The target is a YmaF family protein from Bacillales, or possibly one domain of it. Its site is a surface of strands and adjoining loops, where threonines lie beside exposed proline, isoleucine, methionine and aromatic side chains.

Target sequence: MHDHEIEQMKWMGRNVHVHQYSTQTSVNDGHSHTVQGTTSPVKNTMGHVHNYEGTTTFDDGHVHRFSGTTGPPIYSADGTHYHMLTGTTTFNDGHTHQYTGWTGKNVSG

The design is a 94-residue minibinder that meets this surface with its third and fourth helices.

Starting sequence: LLKEYKRMLKFFIRKRKILAKKDLKTKKEVDKLLDEMFNEFKREFPKEKDFIAMFKMLMKNVKKLKTVKEKVNLMNMFFNMMIKLFKDLIKELQ

Modelled complex:
Amino acid sequence: MHDHEIEQMKWMGRNVHVHQYSTQTSVNDGHSHTVQGTTSPVKNTMGHVHNYEGTTTFDDGHVHRFSGTTGPPIYSADGTHYHMLTGTTTFNDGHTHQYTGWTGKNVSG
Amino acid sequence: LLKEYKRMLKFFIRKRKILAKKDLKTKKEVDKLLDEMFNEFKREFPKEKDFIAMFKMLMKNVKKLKTVKEKVNLMNMFFNMMIKLFKDLIKELQ
């Protein structure tokens, strides 16, 4: 096991990408937050998904946490792709928020 | 491709209208309506595997919600997002 396998690992590492995301939550209890961050890195294989997690923006005196897995890739005409993220934040300050939105395009590292 | 995007746009516009008109009183009624909409989507667009997977993911998230209001709101947010997507894709192809 030598140069060929090392080259495969290098090639697989170069084949990983992430997505930035920034989407507004539902308006609950008179306010909203922004769900933003960067997804986990994943290889660009058919049907792949990304994990994501984070803390919302500080709005109305508090934050919520979020985590989830994106939907599959949707390809643009130029060959770049993006994913859906949808879910519910943690219960903080007596409420939750829902979100659904798109990531930005893939970014290679 | 343009023809399929127009068909999916019409589908989601129609579902948004149905959701707005229904008097949904229980979580089970919402989940049943969502299942019917999903089954119809699969029948009309059987080859759209990625959009089917996205719709299924939305359904899982809606079914976890504890109130009718939250369920309906997330469904509306999804329908609005899909409608905007297909309008944008159609515009790019024209």

Every structure and every effect on binding here comes from a computer model's assessment of the interface, not from measurement. Each variant is compared with the baseline, the best design so far, and its mutations carry forward only if it ranks better. Residues belong to the binder unless marked as the target's.

## Around the loop

What does p.Leu58Gly/p.Leu65Ala/p.Glu70Gln do? It ranks far worse, and the binder cannot be placed reliably.

In the baseline, loop residue Leu65 rests on target Thr88 and Gln98, Glu70 hydrogen-bonds to target Thr96, and Leu58 grazes target Thr86. Shrinking the leucines removes hydrophobic bulk, and glycine may loosen helix 3, but the effects cannot be separated.

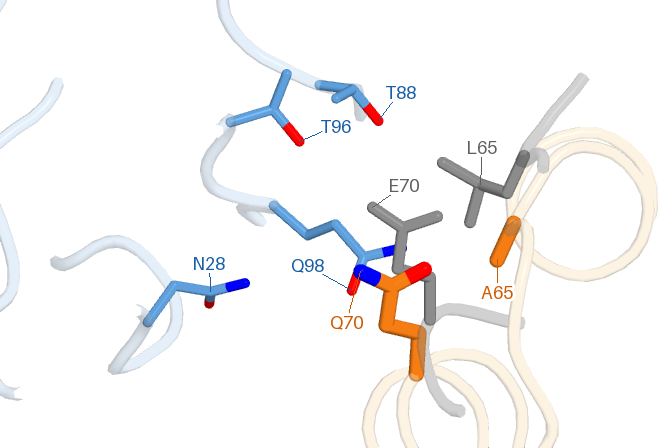
Mutations p.Leu65Ala/p.Glu70Gln near target Thr88, Thr96 and Gln98, with old side chains gray, new ones orange and target residues blue. The close-ups each come from a single predicted structure, whose polar contacts are dashed; some don't hold up in repeat predictions, and the text doesn't count them.

## Two acids and a methionine

How does p.Asp50Leu/p.Glu70Gln/p.Met77Gln fare? The modelled interface deteriorates sharply, leaving no dependable pose.

Beforehand, Asp50 touches target Pro72, Glu70 bonds to target Thr96, and Met77 reaches from helix 4 across target Ser26, Tyr99 and Thr100. A polar glutamine may suit that last patch poorly, though any of the mutations could contribute.

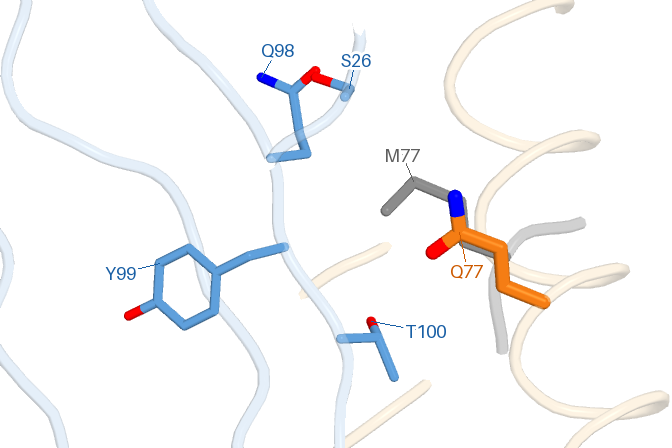
Mutation p.Met77Gln beside target Ser26, Tyr99 and Thr100.

## Leucine at 57

Does p.Met57Leu matter in helix 3? The ranking hardly moves.

Leucine keeps methionine's contacts with target Thr70, Met84 and Thr86 but loses target Gly71, while Asn61 picks up target Gly87. Either hydrophobic side chain seems adequate, and Met57 stays.

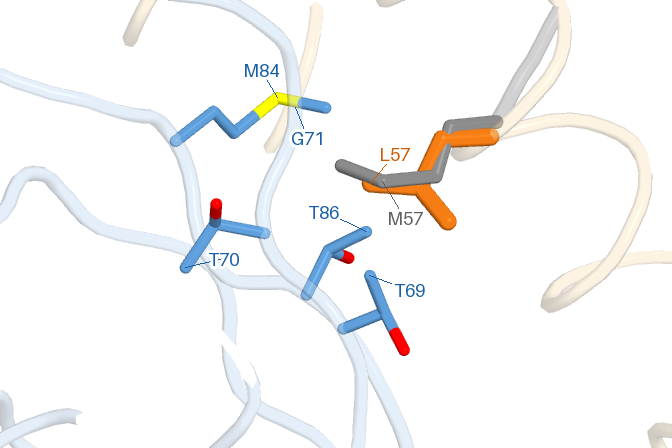
Mutation p.Met57Leu among target Thr70, Gly71, Met84 and Thr86.

## Valine at 74

What happens with p.Leu74Val in helix 4? The predicted effect is neutral.

The shorter side chain trades target Thr100 for target Gln98. Elsewhere, Leu85 gains target Ile74 and Met77 loses target Ser26, so the exchanges may simply balance.

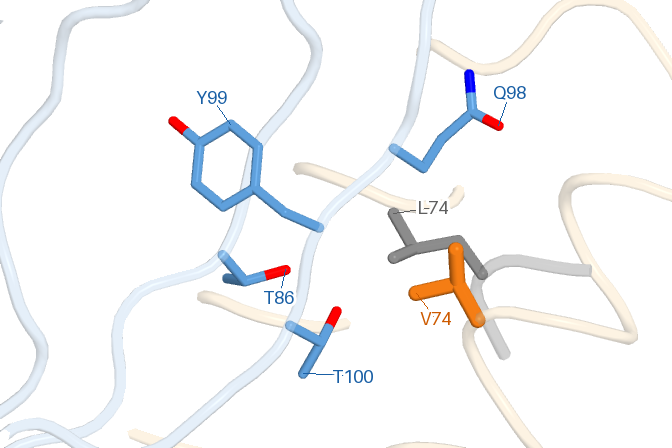
Mutation p.Leu74Val near target Gln98 and Thr100.

## The middle of both helices

What comes of p.Leu58Asn/p.Met77Leu/p.Met81Gly? The predicted effect is strongly negative, and the binder's placement becomes uncertain.

Met81 normally spreads over target Met84, Thr100, Gly101 and Trp102, next to the patch under Met77. Glycine removes that side chain and may destabilize helix 4, but the branched Leu77 and polar Asn58 could share the blame.

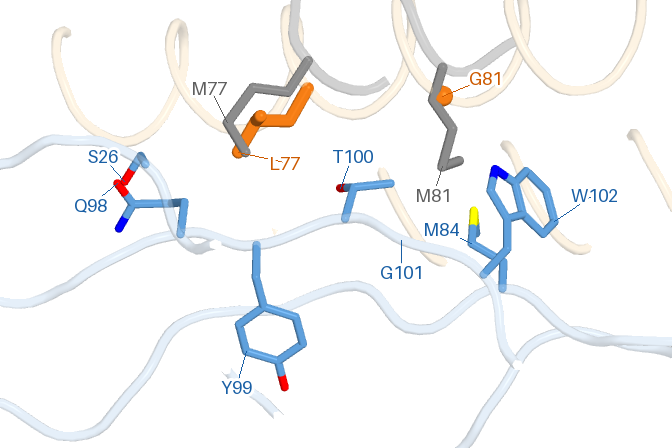
Mutations p.Met77Leu/p.Met81Gly over target Met84, Tyr99, Thr100 and Trp102.

## Branches and a ring

Where does p.Asp50Ile/p.Ala53Phe/p.Leu74Ile land? It ranks far worse, with no trustworthy arrangement of the chains.

Asp50 and Ala53 both meet target Pro72 in the baseline, and Leu74 meets target Thr100. Phenylalanine might crowd the proline where alanine fits, although no new contacts are available to check this.

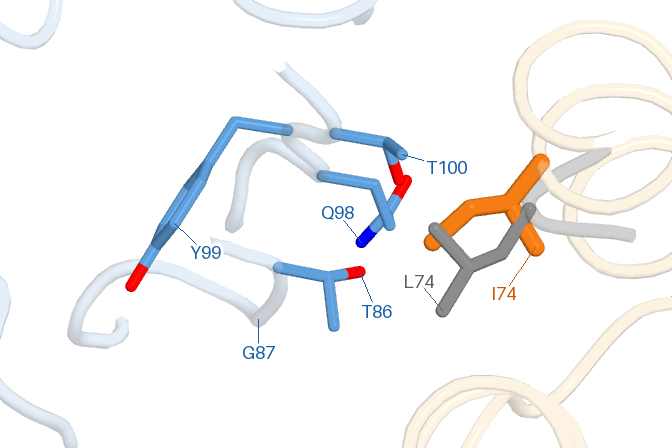
Mutation p.Leu74Ile near target Thr86, Gln98 and Thr100.

## A charge at 81

How does the site respond to p.Met81Glu? The modelled interface holds about level.

Glutamate still lies against target Thr100 and Trp102 and hydrogen-bonds to the tryptophan, but gives up target Met84 and Gly101. Asn61 bonds to the backbone of target Thr86, and Asn73 to target Gln98. These polar gains may offset packing lost here and nearby.

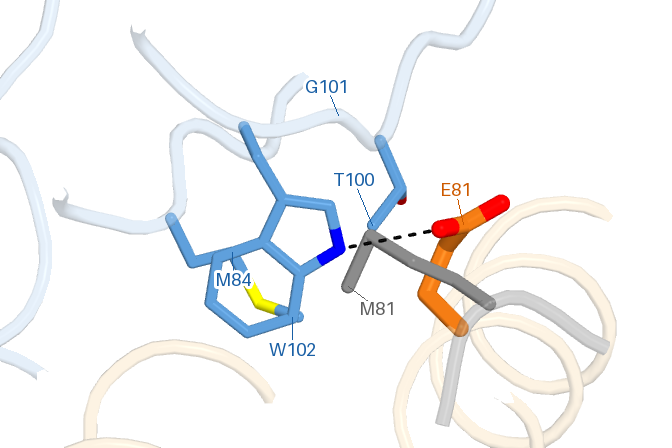
Mutation p.Met81Glu beside target Met84, Thr100 and Trp102.

## Phenylalanine at 89

What does p.Leu89Phe do near the end of helix 4? The modelled interface improves, and this variant becomes the baseline.

Leucine only brushes target Tyr82, whereas phenylalanine settles against target Ile74 and Ser76. The Met81 backbone also gains a hydrogen bond to target Trp102, while Leu85 loses target Tyr82. The broad ring probably covers surface that leucine cannot reach.

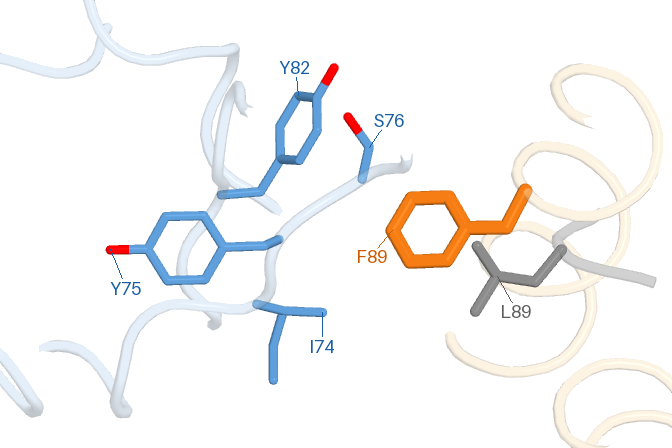
Mutation p.Leu89Phe beside target Ile74, Tyr75, Ser76 and Tyr82.

## Across three helices

How does p.Ile13Glu/p.Asp50Tyr/p.Asn76Arg compare? It ranks worse and is dropped.

Tyr50 extends aspartate's contact with target Pro72 to target Pro73 and Gly47, hydrogen-bonding to the glycine backbone. However, Phe89 loses target Ser76, and the Met81 backbone bond disappears. Positions 13 and 76 have no lasting target contact before or after, so any cost of their new charges is probably indirect.

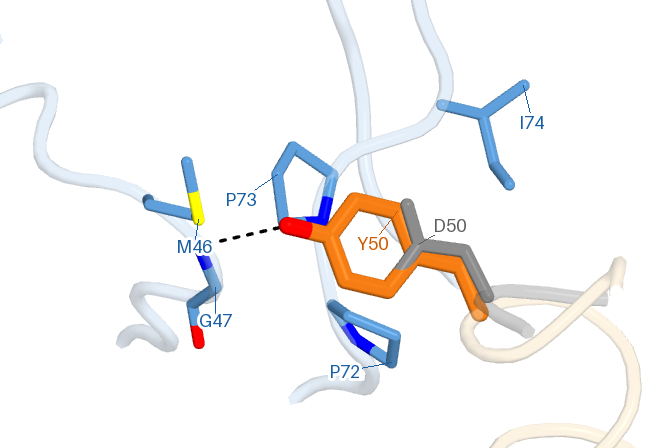
Mutation p.Asp50Tyr near target Gly47, Pro72 and Pro73.

## Along helix 3

What about p.Asp50Tyr/p.Met54Ser/p.Leu58Ile? The predicted effect is strongly positive, and all three mutations enter the baseline.

Tyr50 again bonds to the backbone of target Gly47, and now lies against target Pro72, Pro73 and Tyr75. Aromatic rings generally pair well with proline. Ser54 keeps only target Met84, giving up methionine's contacts with target Pro72, Ile74 and Trp102. Ile58 engages target Thr86 and Thr100, where leucine made only glancing contact with the site. Leu1 also gains target Ala77, and Phe89 gains target Tyr82.

The same tyrosine appears in the previous variant, so its company matters. Perhaps the small serine lets the helix settle differently, but this variant cannot divide the credit.

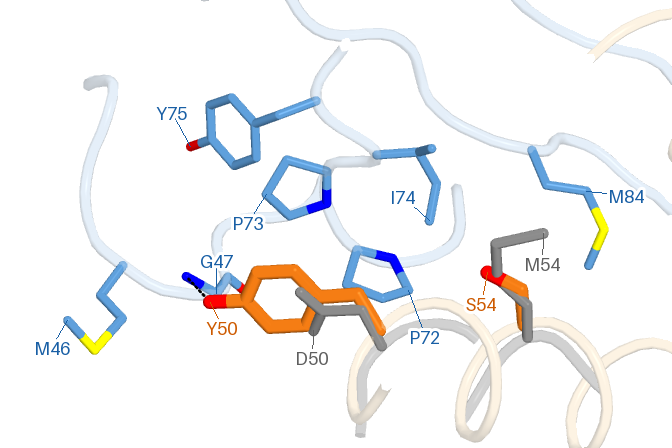
Mutations p.Asp50Tyr/p.Met54Ser with target Gly47, Pro72, Pro73, Tyr75 and Met84.

## Leucine at 89

What does the reversal p.Phe89Leu do in this setting? The modelled interface deteriorates greatly.

Phenylalanine spans target Ile74, Tyr75, Ser76 and Tyr82, of which leucine retains only the serine. Leu1 also loses target Ala77. Because the mutation comes alone, it is good evidence that the ring offers more here than hydrophobicity.

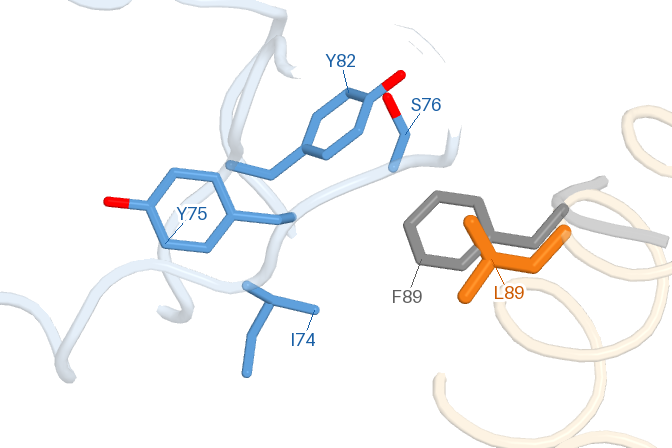
Mutation p.Phe89Leu against target Ile74, Tyr75, Ser76 and Tyr82.

## Redistributing aromatics

How does p.Leu1Tyr/p.Phe51Ile/p.Phe89Asn rank? Far worse than the baseline.

Asn89 hydrogen-bonds to target Ser76 and the backbone of target Ala77, but lacks the ring's wider packing. At the binder's N-terminus, Tyr1 loses target Ala77, while Ile51 keeps target Ile74. New hydrogen bonds apparently do not make up for the lost surface.

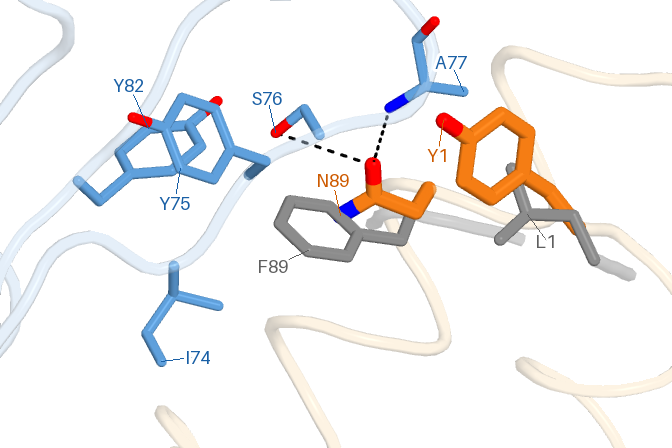
Mutations p.Leu1Tyr/p.Phe89Asn near target Ser76, Ala77 and Tyr82.

## Reversals and a proline

What follows from p.Tyr50Asp/p.Ile58Leu/p.Leu85Pro? The predicted effect is large and negative.

Asp50 reaches only target Pro72, and Leu58 merely skims the site. Pro85 still touches target Trp102, but proline tends to distort helices, which may explain why nearby Phe89 loses target Ile74 and Tyr75.

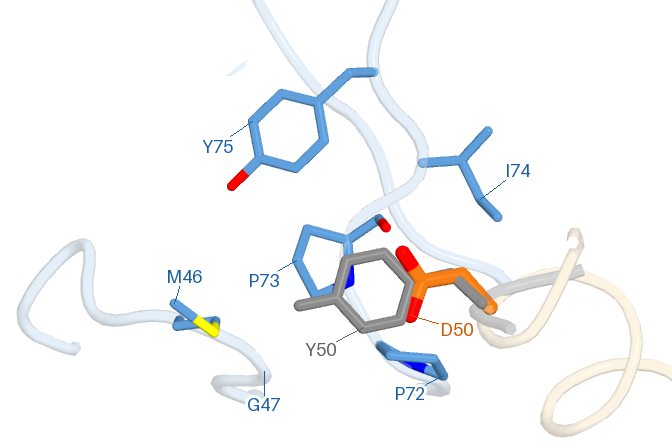
Mutation p.Tyr50Asp near target Gly47, Pro72, Pro73 and Tyr75.

## Nonpolar replacements

Does p.Tyr5Phe/p.Phe51Met/p.Leu74Ala shift the prediction? Yes, it ranks far worse.

Ala74 loses leucine's contact with target Thr100. Met51 keeps target Ile74, and position 5, in helix 1, stays at the fringe. Alanine may be too short at 74, but these modest contact changes do not fully explain so large a drop.

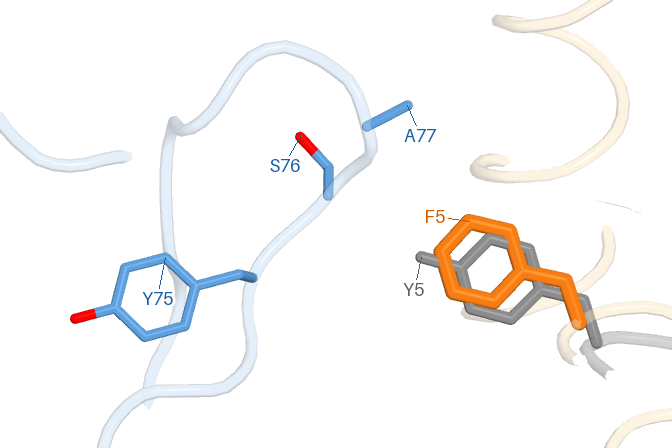
Mutation p.Tyr5Phe near target Tyr75, Ser76 and Ala77.

## Valine at 50

What does p.Tyr50Val do by itself? The modelled interface deteriorates steeply.

Valine touches target Pro72 and Ile74, but loses target Pro73, Tyr75 and Gly47, including the hydrogen bond. Ser54 and Met57 also lose target Met84. This isolates Tyr50 as important to the baseline, probably because it combines a broad ring with a hydroxyl that reaches the target's backbone.

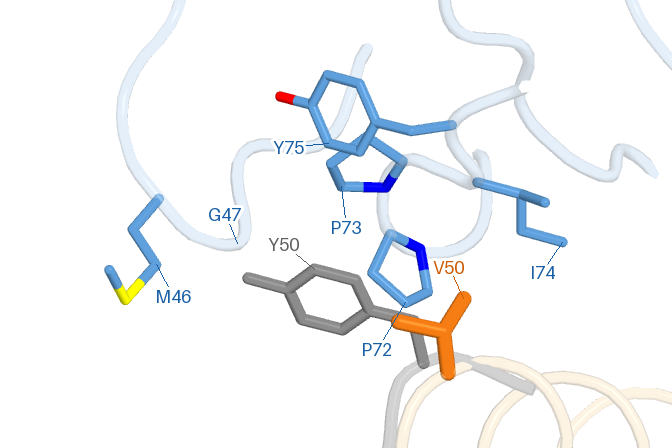
Mutation p.Tyr50Val among target Gly47, Pro72, Pro73 and Ile74.

## Methionine at 78

How does p.Phe78Met fare in helix 4? It ranks about the same.

Phenylalanine's contact with target Met84 gives way to a faint one with target Thr100, which Ile58 no longer touches. Hydrogen bonds from Tyr5 to the backbone of target Tyr75 and from Asn61 to target Thr86 may compensate.

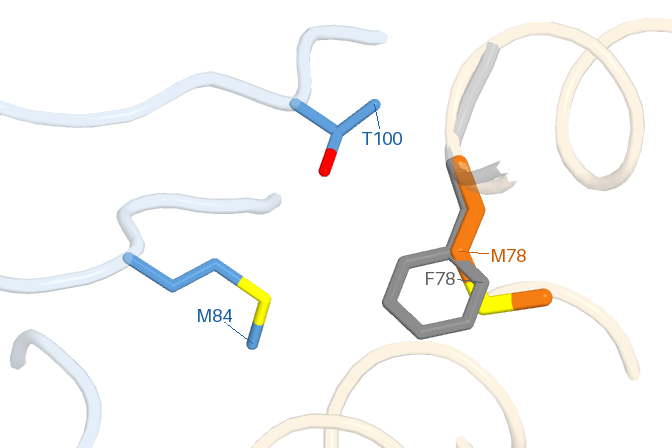
Mutation p.Phe78Met near target Met84 and Thr100.

## Size and charge

What is the effect of p.Asn61Tyr/p.Met77Thr/p.Leu85Arg? The prediction is strongly negative, and no convincing complex emerges.

Threonine is probably too short to cover target Ser26, Tyr99 and Thr100 as Met77 does. Arginine brings charge where Leu85 meets target Trp102, and Tyr61 adds bulk beside target Thr86 and Gly87. Any of these could be responsible.

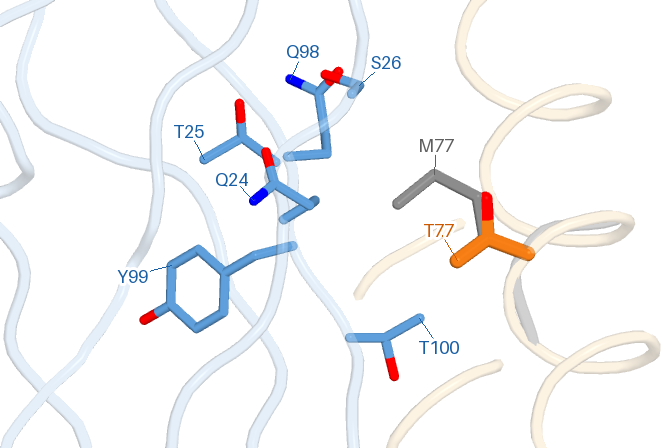
Mutation p.Met77Thr, laid onto the earlier design's pose, near target Ser26, Tyr99 and Thr100.

## Valine at 51

Does p.Phe51Val make a difference in helix 3? The predicted effect is negligible.

Valine scarcely reaches target Ile74, on which phenylalanine rests, while Tyr5 and Asn61 gain hydrogen bonds to target Tyr75 and Thr86, respectively. The ring may be dispensable because Phe89 also covers that isoleucine.

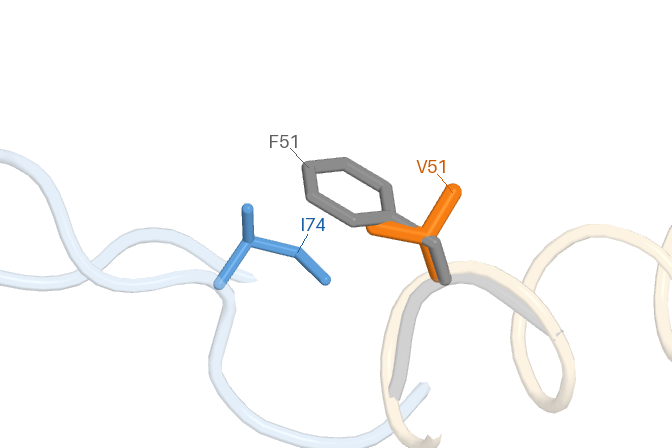
Mutation p.Phe51Val beside target Ile74.

## The N-terminus and helix 4

How does p.Leu1Lys/p.Phe78Tyr/p.Phe89Ile turn out? It ranks far worse.

Tyr78 keeps target Met84, but Lys1 leaves target Ala77 and Ile89 only grazes target Tyr82. The hydrogen bonds from Tyr50 and the Met81 backbone vanish too. This fits the other replacements of Phe89, although the accompanying mutations may add to the loss.

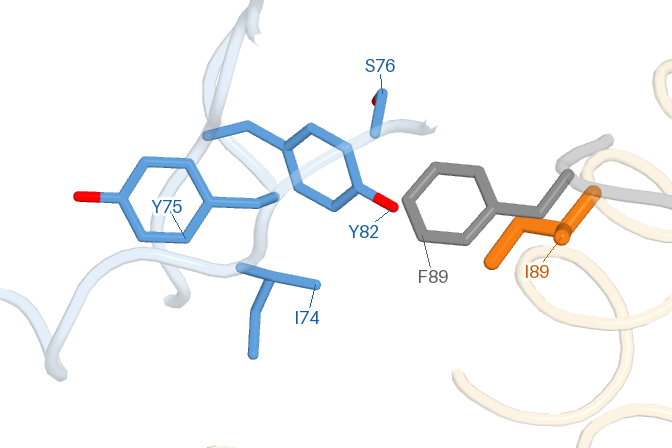
Mutation p.Phe89Ile near target Ile74, Tyr75, Ser76 and Tyr82.

## What this target wants

The best design overall carries p.Asp50Tyr/p.Met54Ser/p.Leu58Ile/p.Leu89Phe. It ranks far better than the start, and its interface is predicted with confidence.

Final sequence: LLKEYKRMLKFFIRKRKILAKKDLKTKKEVDKLLDEMFNEFKREFPKEKYFIASFKMIMKNVKKLKTVKEKVNLMNMFFNMMIKLFKDFIKELQ

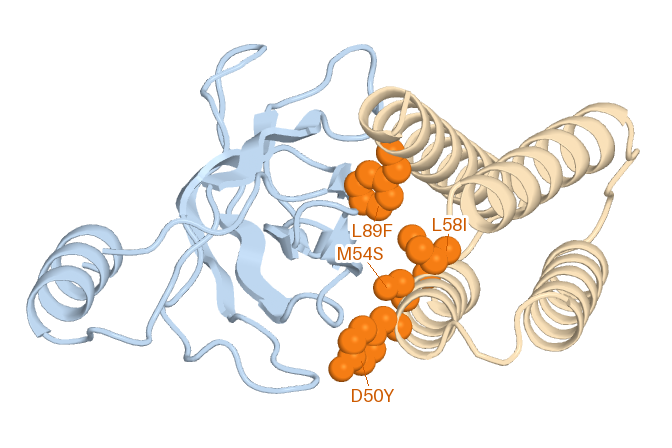
The final complex, with the target pale blue, the binder pale orange and the side chains that differ from the start as orange spheres.

The predictions favor an aromatic anchor on each contacting helix. Tyrosine at 50 covers target Pro72, Pro73 and Tyr75 and bonds to the backbone of target Gly47. Phenylalanine at 89 spans target Ile74, Tyr75, Ser76 and Tyr82. Replacing either alone with a smaller aliphatic residue carries a large predicted cost.

Across the strands, the favored surface is mostly hydrophobic: Met57, Ile58, Leu74, Met77, Met81 and Leu85 together cover target Met84, Thr86, Tyr99, Thr100 and Trp102. Ser54 and Ile58 belong to the best combination, but neither is tested alone. Every variant that changes Met77 ranks far worse, always alongside other mutations, so keeping it is a reasonable precaution.

There is latitude at 51, 57, 74, 78 and 81, where a single substitution leaves the baseline of the time about level, even glutamate at 81. The predictions disfavor shrinking the anchors and, less certainly, putting glycine or proline into the contacting helices or cutting interface leucines down to alanine. Extra hydrogen bonds appear able to offset small packing losses, but not the loss of an anchor.